The target is a VOC domain-containing protein.

Target sequence: MRVPDSPIPRFHLAVPVDDLAAARHFYGEVLGLARGRSADTWVDWNLRGHQFVTHLVPDRPRAVHNPVDGHHVPVPHFGLILTIPEFHELADRLRAAGTEFVIEPYVRFAGQPGEQWTMFLLDPAGNALEFKAFADDGQVFAG

Starting minibinder sequence: RRRRKRMTEEDMEDLEEFMEDAERMARSIQATLRRYRRALREGDDEDEIEYLYRKLIRKIRYFMYFVRFRMRRLMRRAARRQ

Predicted starting complex, target first:
Amino acid sequence: MRVPDSPIPRFHLAVPVDDLAAARHFYGEVLGLARGRSADTWVDWNLRGHQFVTHLVPDRPRAVHNPVDGHHVPVPHFGLILTIPEFHELADRLRAAGTEFVIEPYVRFAGQPGEQWTMFLLDPAGNALEFKAFADDGQVFAG
Amino acid sequence: RRRRKRMTEEDMEDLEEFMEDAERMARSIQATLRRYRRALREGDDEDEIEYLYRKLIRKIRYFMYFVRFRMRRLMRRAARRQ
Repeated sequence: MRVPDSPIPRFHLAVPVDDLAAARHFYGEVLGLARGRSADTWVDWNLRGHQFVTHLVPDRPRAVHNPVDGHHVPVPHFGLILTIPEFHELADRLRAAGTEFVIEPYVRFAGQPGEQWTMFLLDPAGNALEFKAFADDGQVFAG
Repeated sequence: RRRRKRMTEEDMEDLEEFMEDAERMARSIQATLRRYRRALREGDDEDEIEYLYRKLIRKIRYFMYFVRFRMRRLMRRAARRQ
């Protein structure tokens, strides 16, 4: 449990990839993450202060999908909640990289409480990423 | 040591790194293609076949972008140093 005035604990996530070179290009150059330590079978990434690891797993299982706002998206998926300018800058980089979106960047609840941008995309191995941005930071946990 | 020689050596190192990464990506594409061919030959369910096809196409798309991105970067660095 987080104490008042303490920073949010760092999150740790590891995902399978079947090609470390493609993962290095995607996470390091397309997403712009700082690279940490690495070995023959894994690479650490700084995901905005959280520890993210890509592990080489050649026979990765097929993902499960659930509906989201009328779309079917993979579960699990991961990502960050960004500021709106950061979201759009990233979306532009992803488009320039030829990313195939599961859900193209769009706004939900436009002009209403809880207004947010979202996009879903796949890394080279098929891991699903979701990025979101809220017009009002106080709305992240709004009902 | 001359600046031209240093720039040439750095460009060669970048080219070697690019070629190594490209070769690894090509092998990964080939492995996915072999899995797809096997799935078709053995009559796997249609969902698995579609999944492998989409994965193959996605890897090829990222590979094409990687090649263009790295070539542009190499060419810009070479021009800047000359």

Every structure and binding outcome here comes from a computed prediction of the interface, not from a measurement.

The first mutant, M25F+Y65L, leaves predicted binding essentially unchanged. On the binder's first helix, F25 keeps the methionine's contact with target A22 but loses A21. On the second helix, Y65 lies against target H25, A96 and A97, whereas the smaller leucine touches A97 and G98. New contacts from binder F66 and R70 may offset the losses. The starting design remains the parent sequence, the one on which further swaps are made.

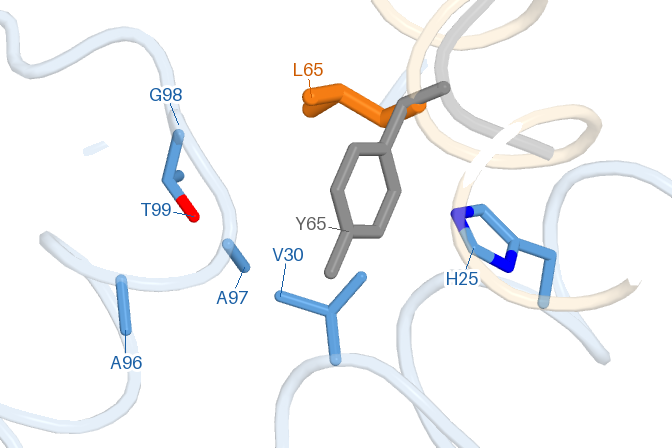
Y65L is shown near target H25, A96, A97 and G98, with the old side chain gray, the new one orange and target residues blue. Dashes in these pictures mark polar contacts in a single prediction; the description keeps to bonds found in a majority of the models.

K59Y+R61H is predicted to bind about as well as the parent sequence. Binder position 59 trades a salt bridge to target D18 for a hydrogen bond, and its new ring rests against D18, D19, A22 and P124. Binder H61 preserves the arginine's hydrogen bond to the target's G98 backbone. The added packing may only repay the lost charge pair, and neither swap is kept.

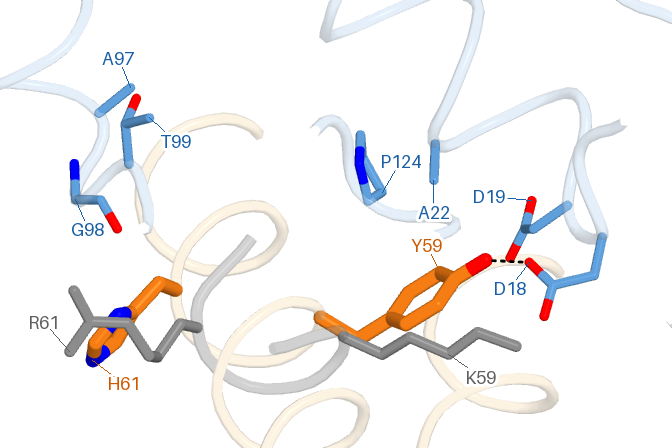
K59Y+R61H is shown with target D18, D19, A22, G98 and P124.

Y51L+R61V is predicted to impair binding. Binder Y51 lies against target R62, a pairing that suits an aromatic ring, while leucine merely grazes target H65. Valine at binder position 61 has no side-chain donor for the hydrogen bond to target G98. Either loss could be responsible, and the parent sequence stays.

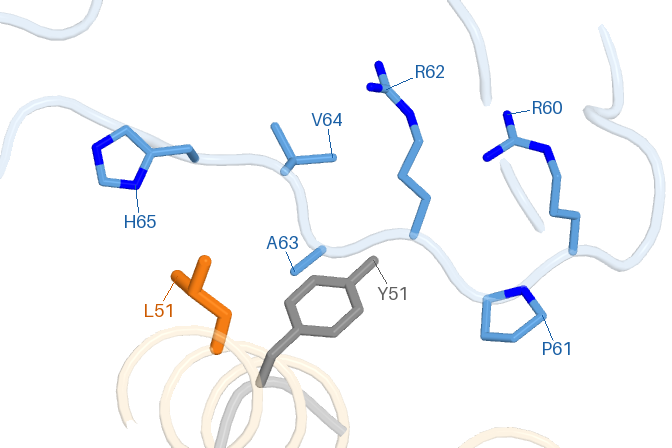
Y51L appears beside target R62 and H65.

With R58H+R73K, predicted binding is sharply reduced. In the parent sequence, binder R58 leans on target L122 and hydrogen-bonds to the backbone of D123 and P124, while binder R73 pairs with target E29. The mutant cannot be placed reliably, so its contacts are unknown. Histidine may be too short to reach that backbone, though the lysine could also contribute.

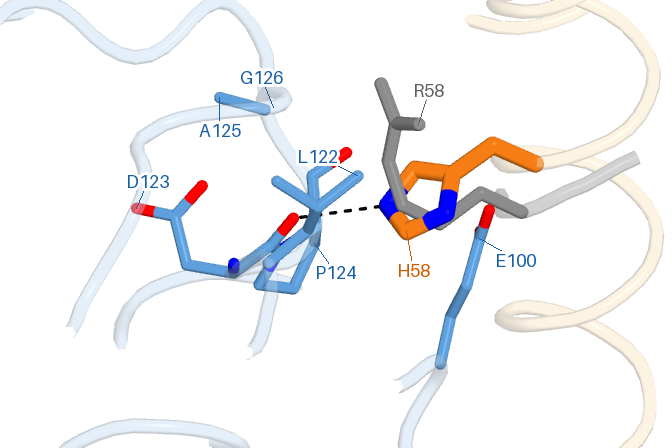
R58H is drawn with target L122, D123 and P124.

Y62F+F69Y is predicted to improve binding. Without its hydroxyl, binder residue 62 gives up a hydrogen bond to the target's L122 backbone and a contact with D123, and settles among A22, H25, F26 and P124. Binder residue 69 gains a hydroxyl and hydrogen-bonds to target E29. A plain ring plausibly suits the largely nonpolar pocket and a tyrosine the acidic neighbor, although their effects cannot be separated. This mutant becomes the parent sequence.

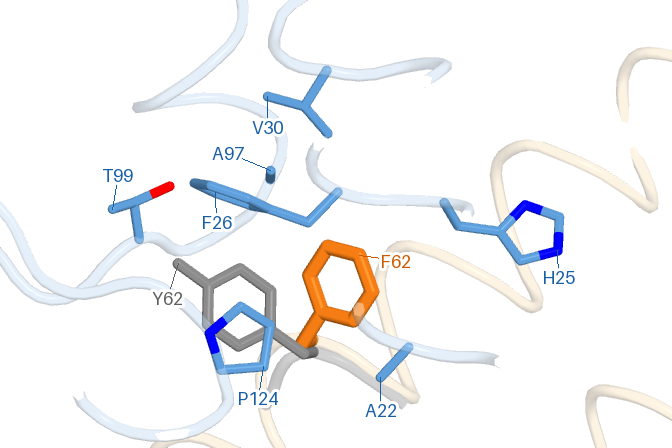
Y62F is shown among target A22, H25, F26 and P124.

R24G+M25H is predicted to bind far more weakly than this new parent sequence, and yields no dependable model of the complex. Before the swaps, binder R24 touches target A21, and binder M25 covers A21, A22 and H25. Glycine may destabilize the first helix, and polar histidine may be a poor partner for the target's alanines.

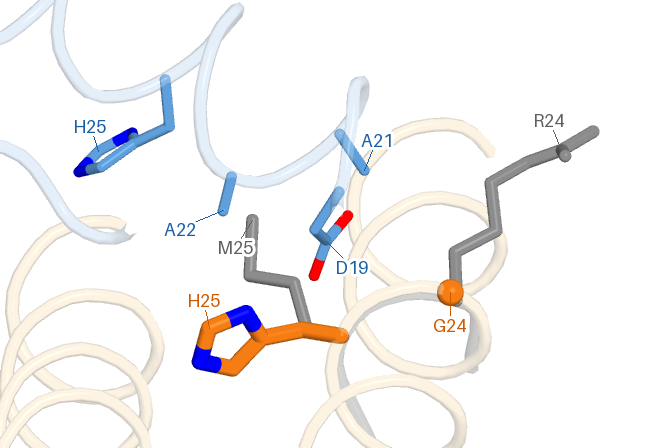
R24G+M25H appears with target A21, A22 and H25.

For D21W+M25F, predicted binding is greatly reduced. Binder D21 loses its salt bridge to target R24 and its hydrogen bond to H25. The binder shifts, bringing both new rings against target D19 and breaking the bridge from binder K55 to target D18. Since M25F is tolerated in the first mutant, the bulky tryptophan, alone or alongside the phenylalanine, is the likelier cause.

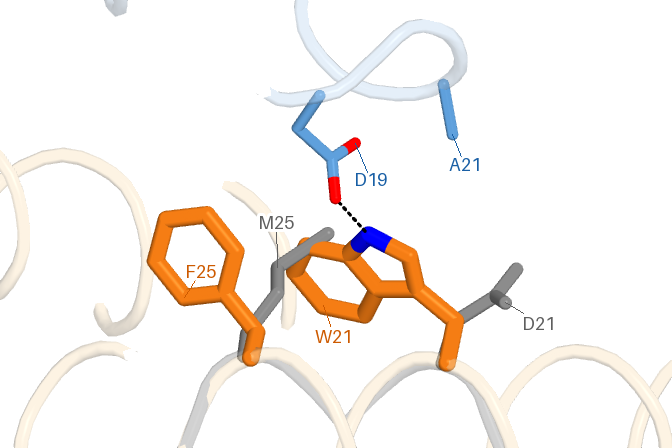
D21W+M25F is shown near target D19 and A21, with the old binder laid onto the new pose.

E50K+F62P is predicted to impair binding severely. Binder E50 has no consistent partner on the target, but F62 fills the pocket between target F26 and P124. No trustworthy arrangement emerges for the mutant. Proline removes the ring and tends to break helices, which makes it the more probable culprit.

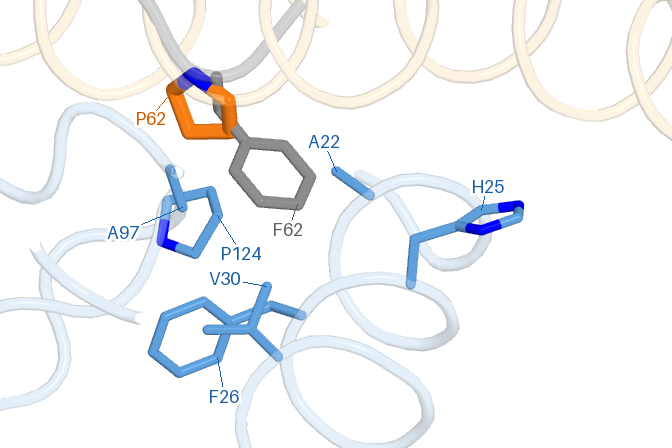
F62P is shown near target A22, H25, F26 and P124, with the mutant laid onto the earlier design's pose.

M25H+Y51L is predicted to bind much more weakly, and its position on the target is uncertain. It replaces both the methionine that covers target A21, A22 and H25 and the tyrosine beside target R62. Each swap has already appeared in another unfavorable pair, so both are suspect.

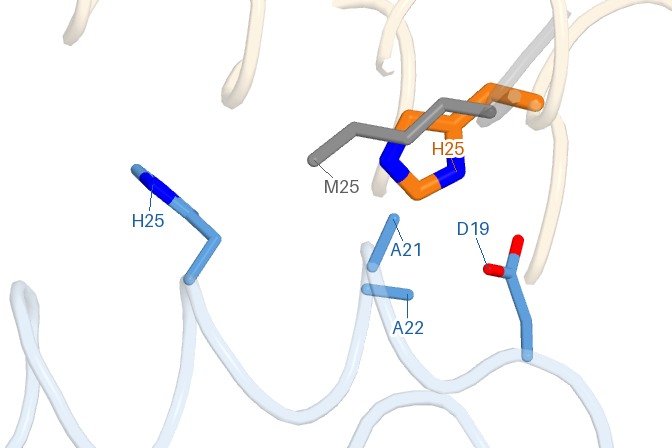
M25H is drawn beside target A21, A22 and H25.

With D21L+R58K, predicted binding is about the same. Binder L21 touches target A21 and R24 without a salt bridge, but binder E20 now supplies one to that arginine. Binder K58 loses the hydrogen bonds to the target backbone while retaining a salt bridge to E100. Preserving these charge pairs may explain the tolerance. Neither swap is carried forward.

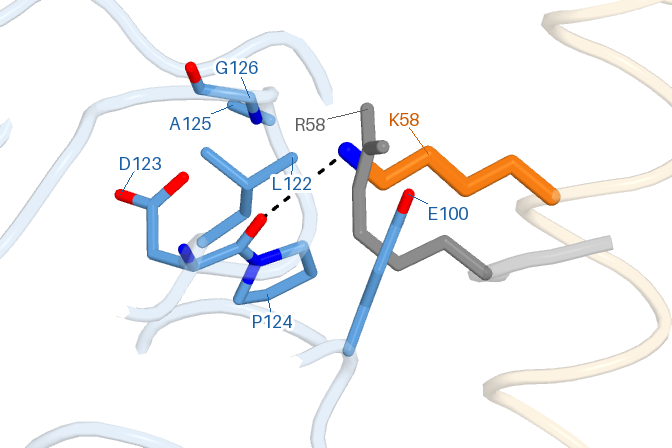
R58K appears with target E100, D123 and P124.

R54M+R58P is predicted to impair binding greatly. In the parent sequence both arginines pair with target E100, and binder R58 also holds the backbone of target D123 and P124. The mutant has no reliable placement, but removing both charges and putting proline into the second helix could each be costly.

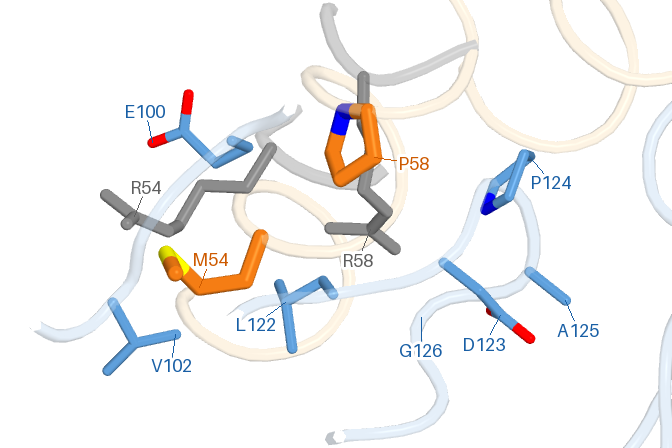
R54M+R58P is shown with target E100, L122, D123 and P124.

For D21P+F62I, predicted binding falls steeply, and the new contacts cannot be read with confidence. Proline removes the binder carboxylate that engages target R24 and H25, and may distort the first helix. Isoleucine remains hydrophobic, but its branched shape may fit poorly where the flat ring meets target F26 and P124.

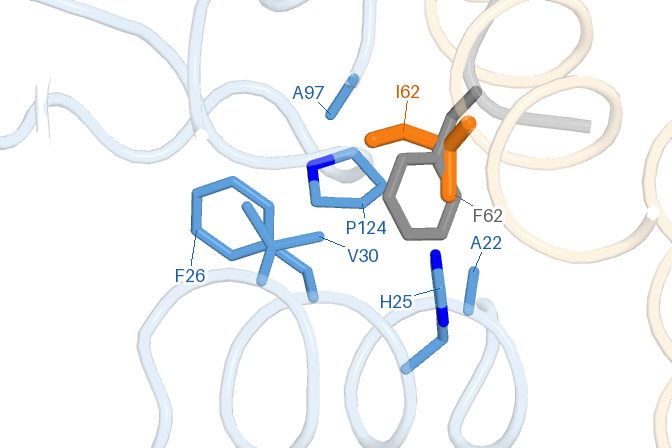
F62I is drawn among target A22, H25, F26 and P124.

Y51D+R61Y is predicted to bind far more weakly, with no convincing bound arrangement. Binder R61 only brushes target A97 and G98 in the parent sequence, whereas Y51 rests on target R62. Aspartate could in principle pair with that arginine, so the ring may matter more than opposite charge, although a poor fit of Y61 is also possible.

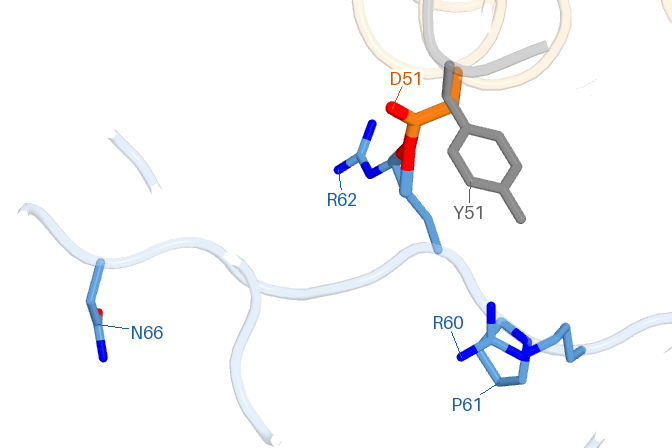
Y51D appears near target R60, P61 and R62.

R24E+Y65N is predicted to bind more tightly. Reversing the charge at binder position 24 creates a salt bridge with the target's own R24 and adds a hydrogen bond to its A21 backbone, despite the nearby negative charge of target D19. At binder position 65, asparagine gives up the tyrosine's contacts with target V30 and A96, keeps A97 and hydrogen-bonds to the G98 backbone. Better polar matching at either site may explain the gain, and both swaps join the parent sequence.

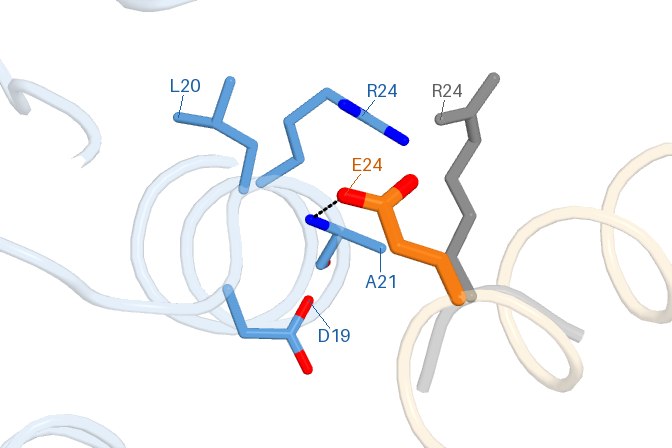
Binder swap R24E is shown with target D19, A21 and R24.

With K55D+F62Y, predicted binding is reduced. Binder D55 puts a like charge beside target D18, where lysine forms a salt bridge. Binder Y62 recovers its hydrogen bond to the target's L122 backbone but leaves A22 and H25, and the bridge from binder E24 to target R24 disappears. Repulsion and the altered ring contacts may both contribute.

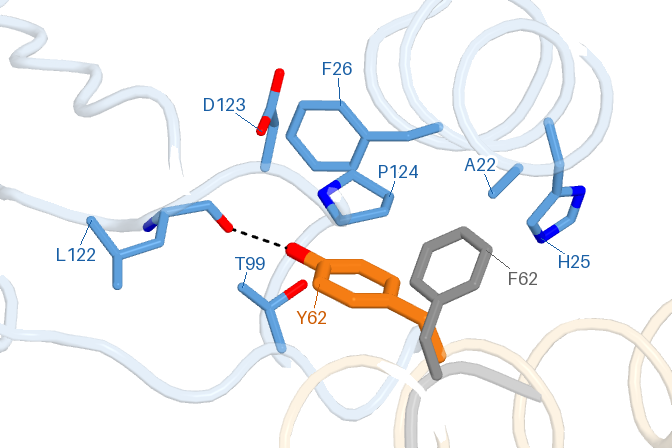
F62Y is drawn with target A22, H25, F26, L122 and P124.

T8N+A31R makes no appreciable difference to predicted binding. Binder position 8, in a loop, has no lasting target contact with either residue. Binder R31 reaches the backbone of target D18, which alanine does not, but this extra hydrogen bond brings no evident benefit. The parent sequence is retained.

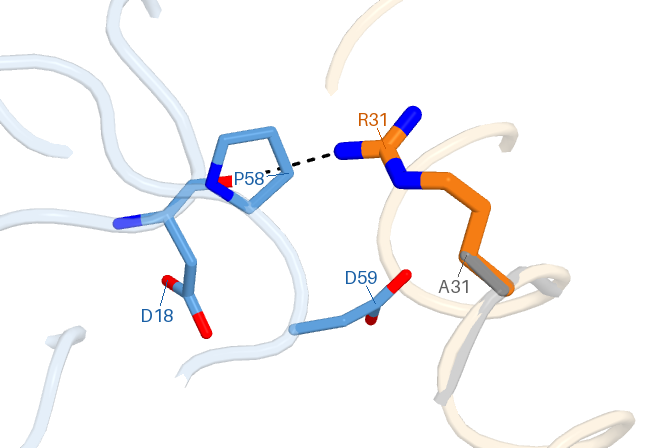
A31R appears near target D18, P58 and D59.

E48D+R73F is predicted to impair binding. Binder D48 forms a salt bridge with target R62, which the glutamate hardly reaches. Binder F73, however, loses the arginine's bridge to target E29 and finds no replacement. The loss at E29 appears to outweigh the gain at R62.

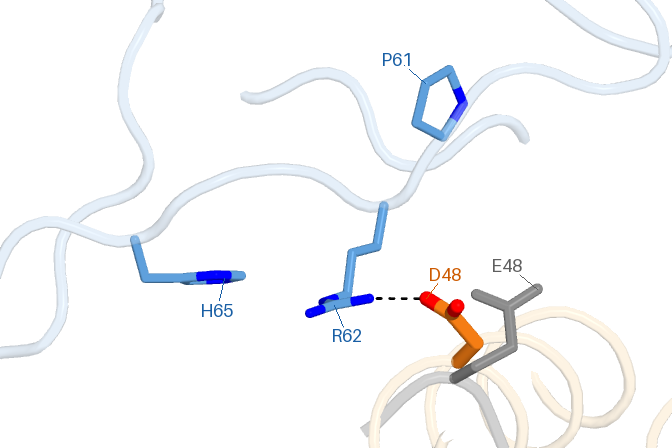
E48D is shown beside target P61, R62 and H65.

For R38F+F66Q, predicted binding is strongly reduced. Binder position 38 has no regular target contact before or after. Binder Q66 still touches target H25, but without an aromatic face, and neighboring N65 and Y69 lose their packing against target A97 and H25, respectively. The F66 ring probably supports this patch, though an indirect effect of R38F cannot be excluded.

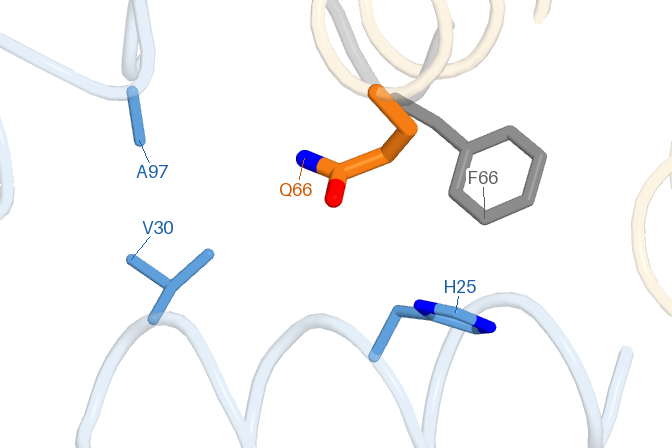
F66Q is drawn with target H25, V30 and A97.

E48K+R72Y is predicted to bind much more weakly. Binder K48 brings a positive charge against target R62, and Y72 loses the arginine's hydrogen bond to the target's A96 backbone. Binder Y69 also lets go of target E29. Both charge repulsion and these lost contacts are plausible causes.

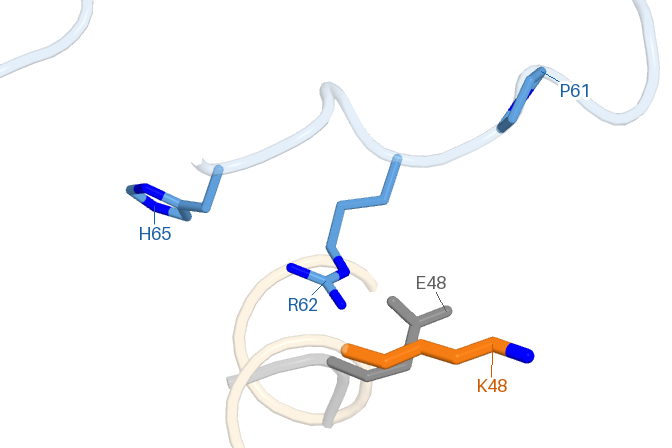
E48K appears beside target P61, R62 and H65.

The best design carries R24E+Y62F+Y65N+F69Y. It is predicted to bind far more tightly than the starting design, and its interface is modelled with confidence.

Final sequence: RRRRKRMTEEDMEDLEEFMEDAEEMARSIQATLRRYRRALREGDDEDEIEYLYRKLIRKIRFFMNFVRYRMRRLMRRAARRQ

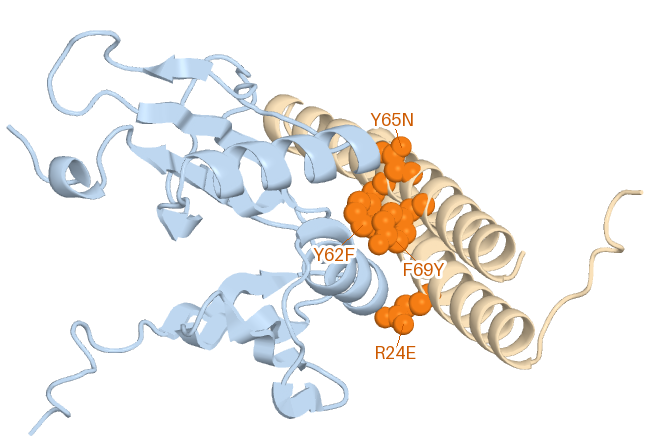
The final complex shows the target in pale blue and the binder in pale orange, with side chains that differ from the start as orange spheres.

The predictions favor an aromatic center on the binder's second helix: F62 among target A22, H25, F26 and P124, F66 against H25, and Y69 hydrogen-bonded to E29. Beside it, a small polar N65 suits the target's G98 backbone. They also favor a hydrophobic residue at binder position 25, over target A21 and A22, and the Y51 ring against target R62.

Around these contacts, the favored charges complement the target's. Binder D21 and E24 face target R24, binder K55 and K59 face D18, binder R58 faces E100, and binder R73 faces E29, while binder R72 reaches the A96 backbone. There is some latitude, since mutants carrying L21, K58 or Y59 hold their predicted binding.

The predictions argue against proline or glycine in the contacting helices, histidine at binder position 25, tryptophan at 21, removal of the rings at 51, 62 or 66, and like charges facing target D18 or R62. Because all the swaps come in pairs, each preference for a single position remains an inference.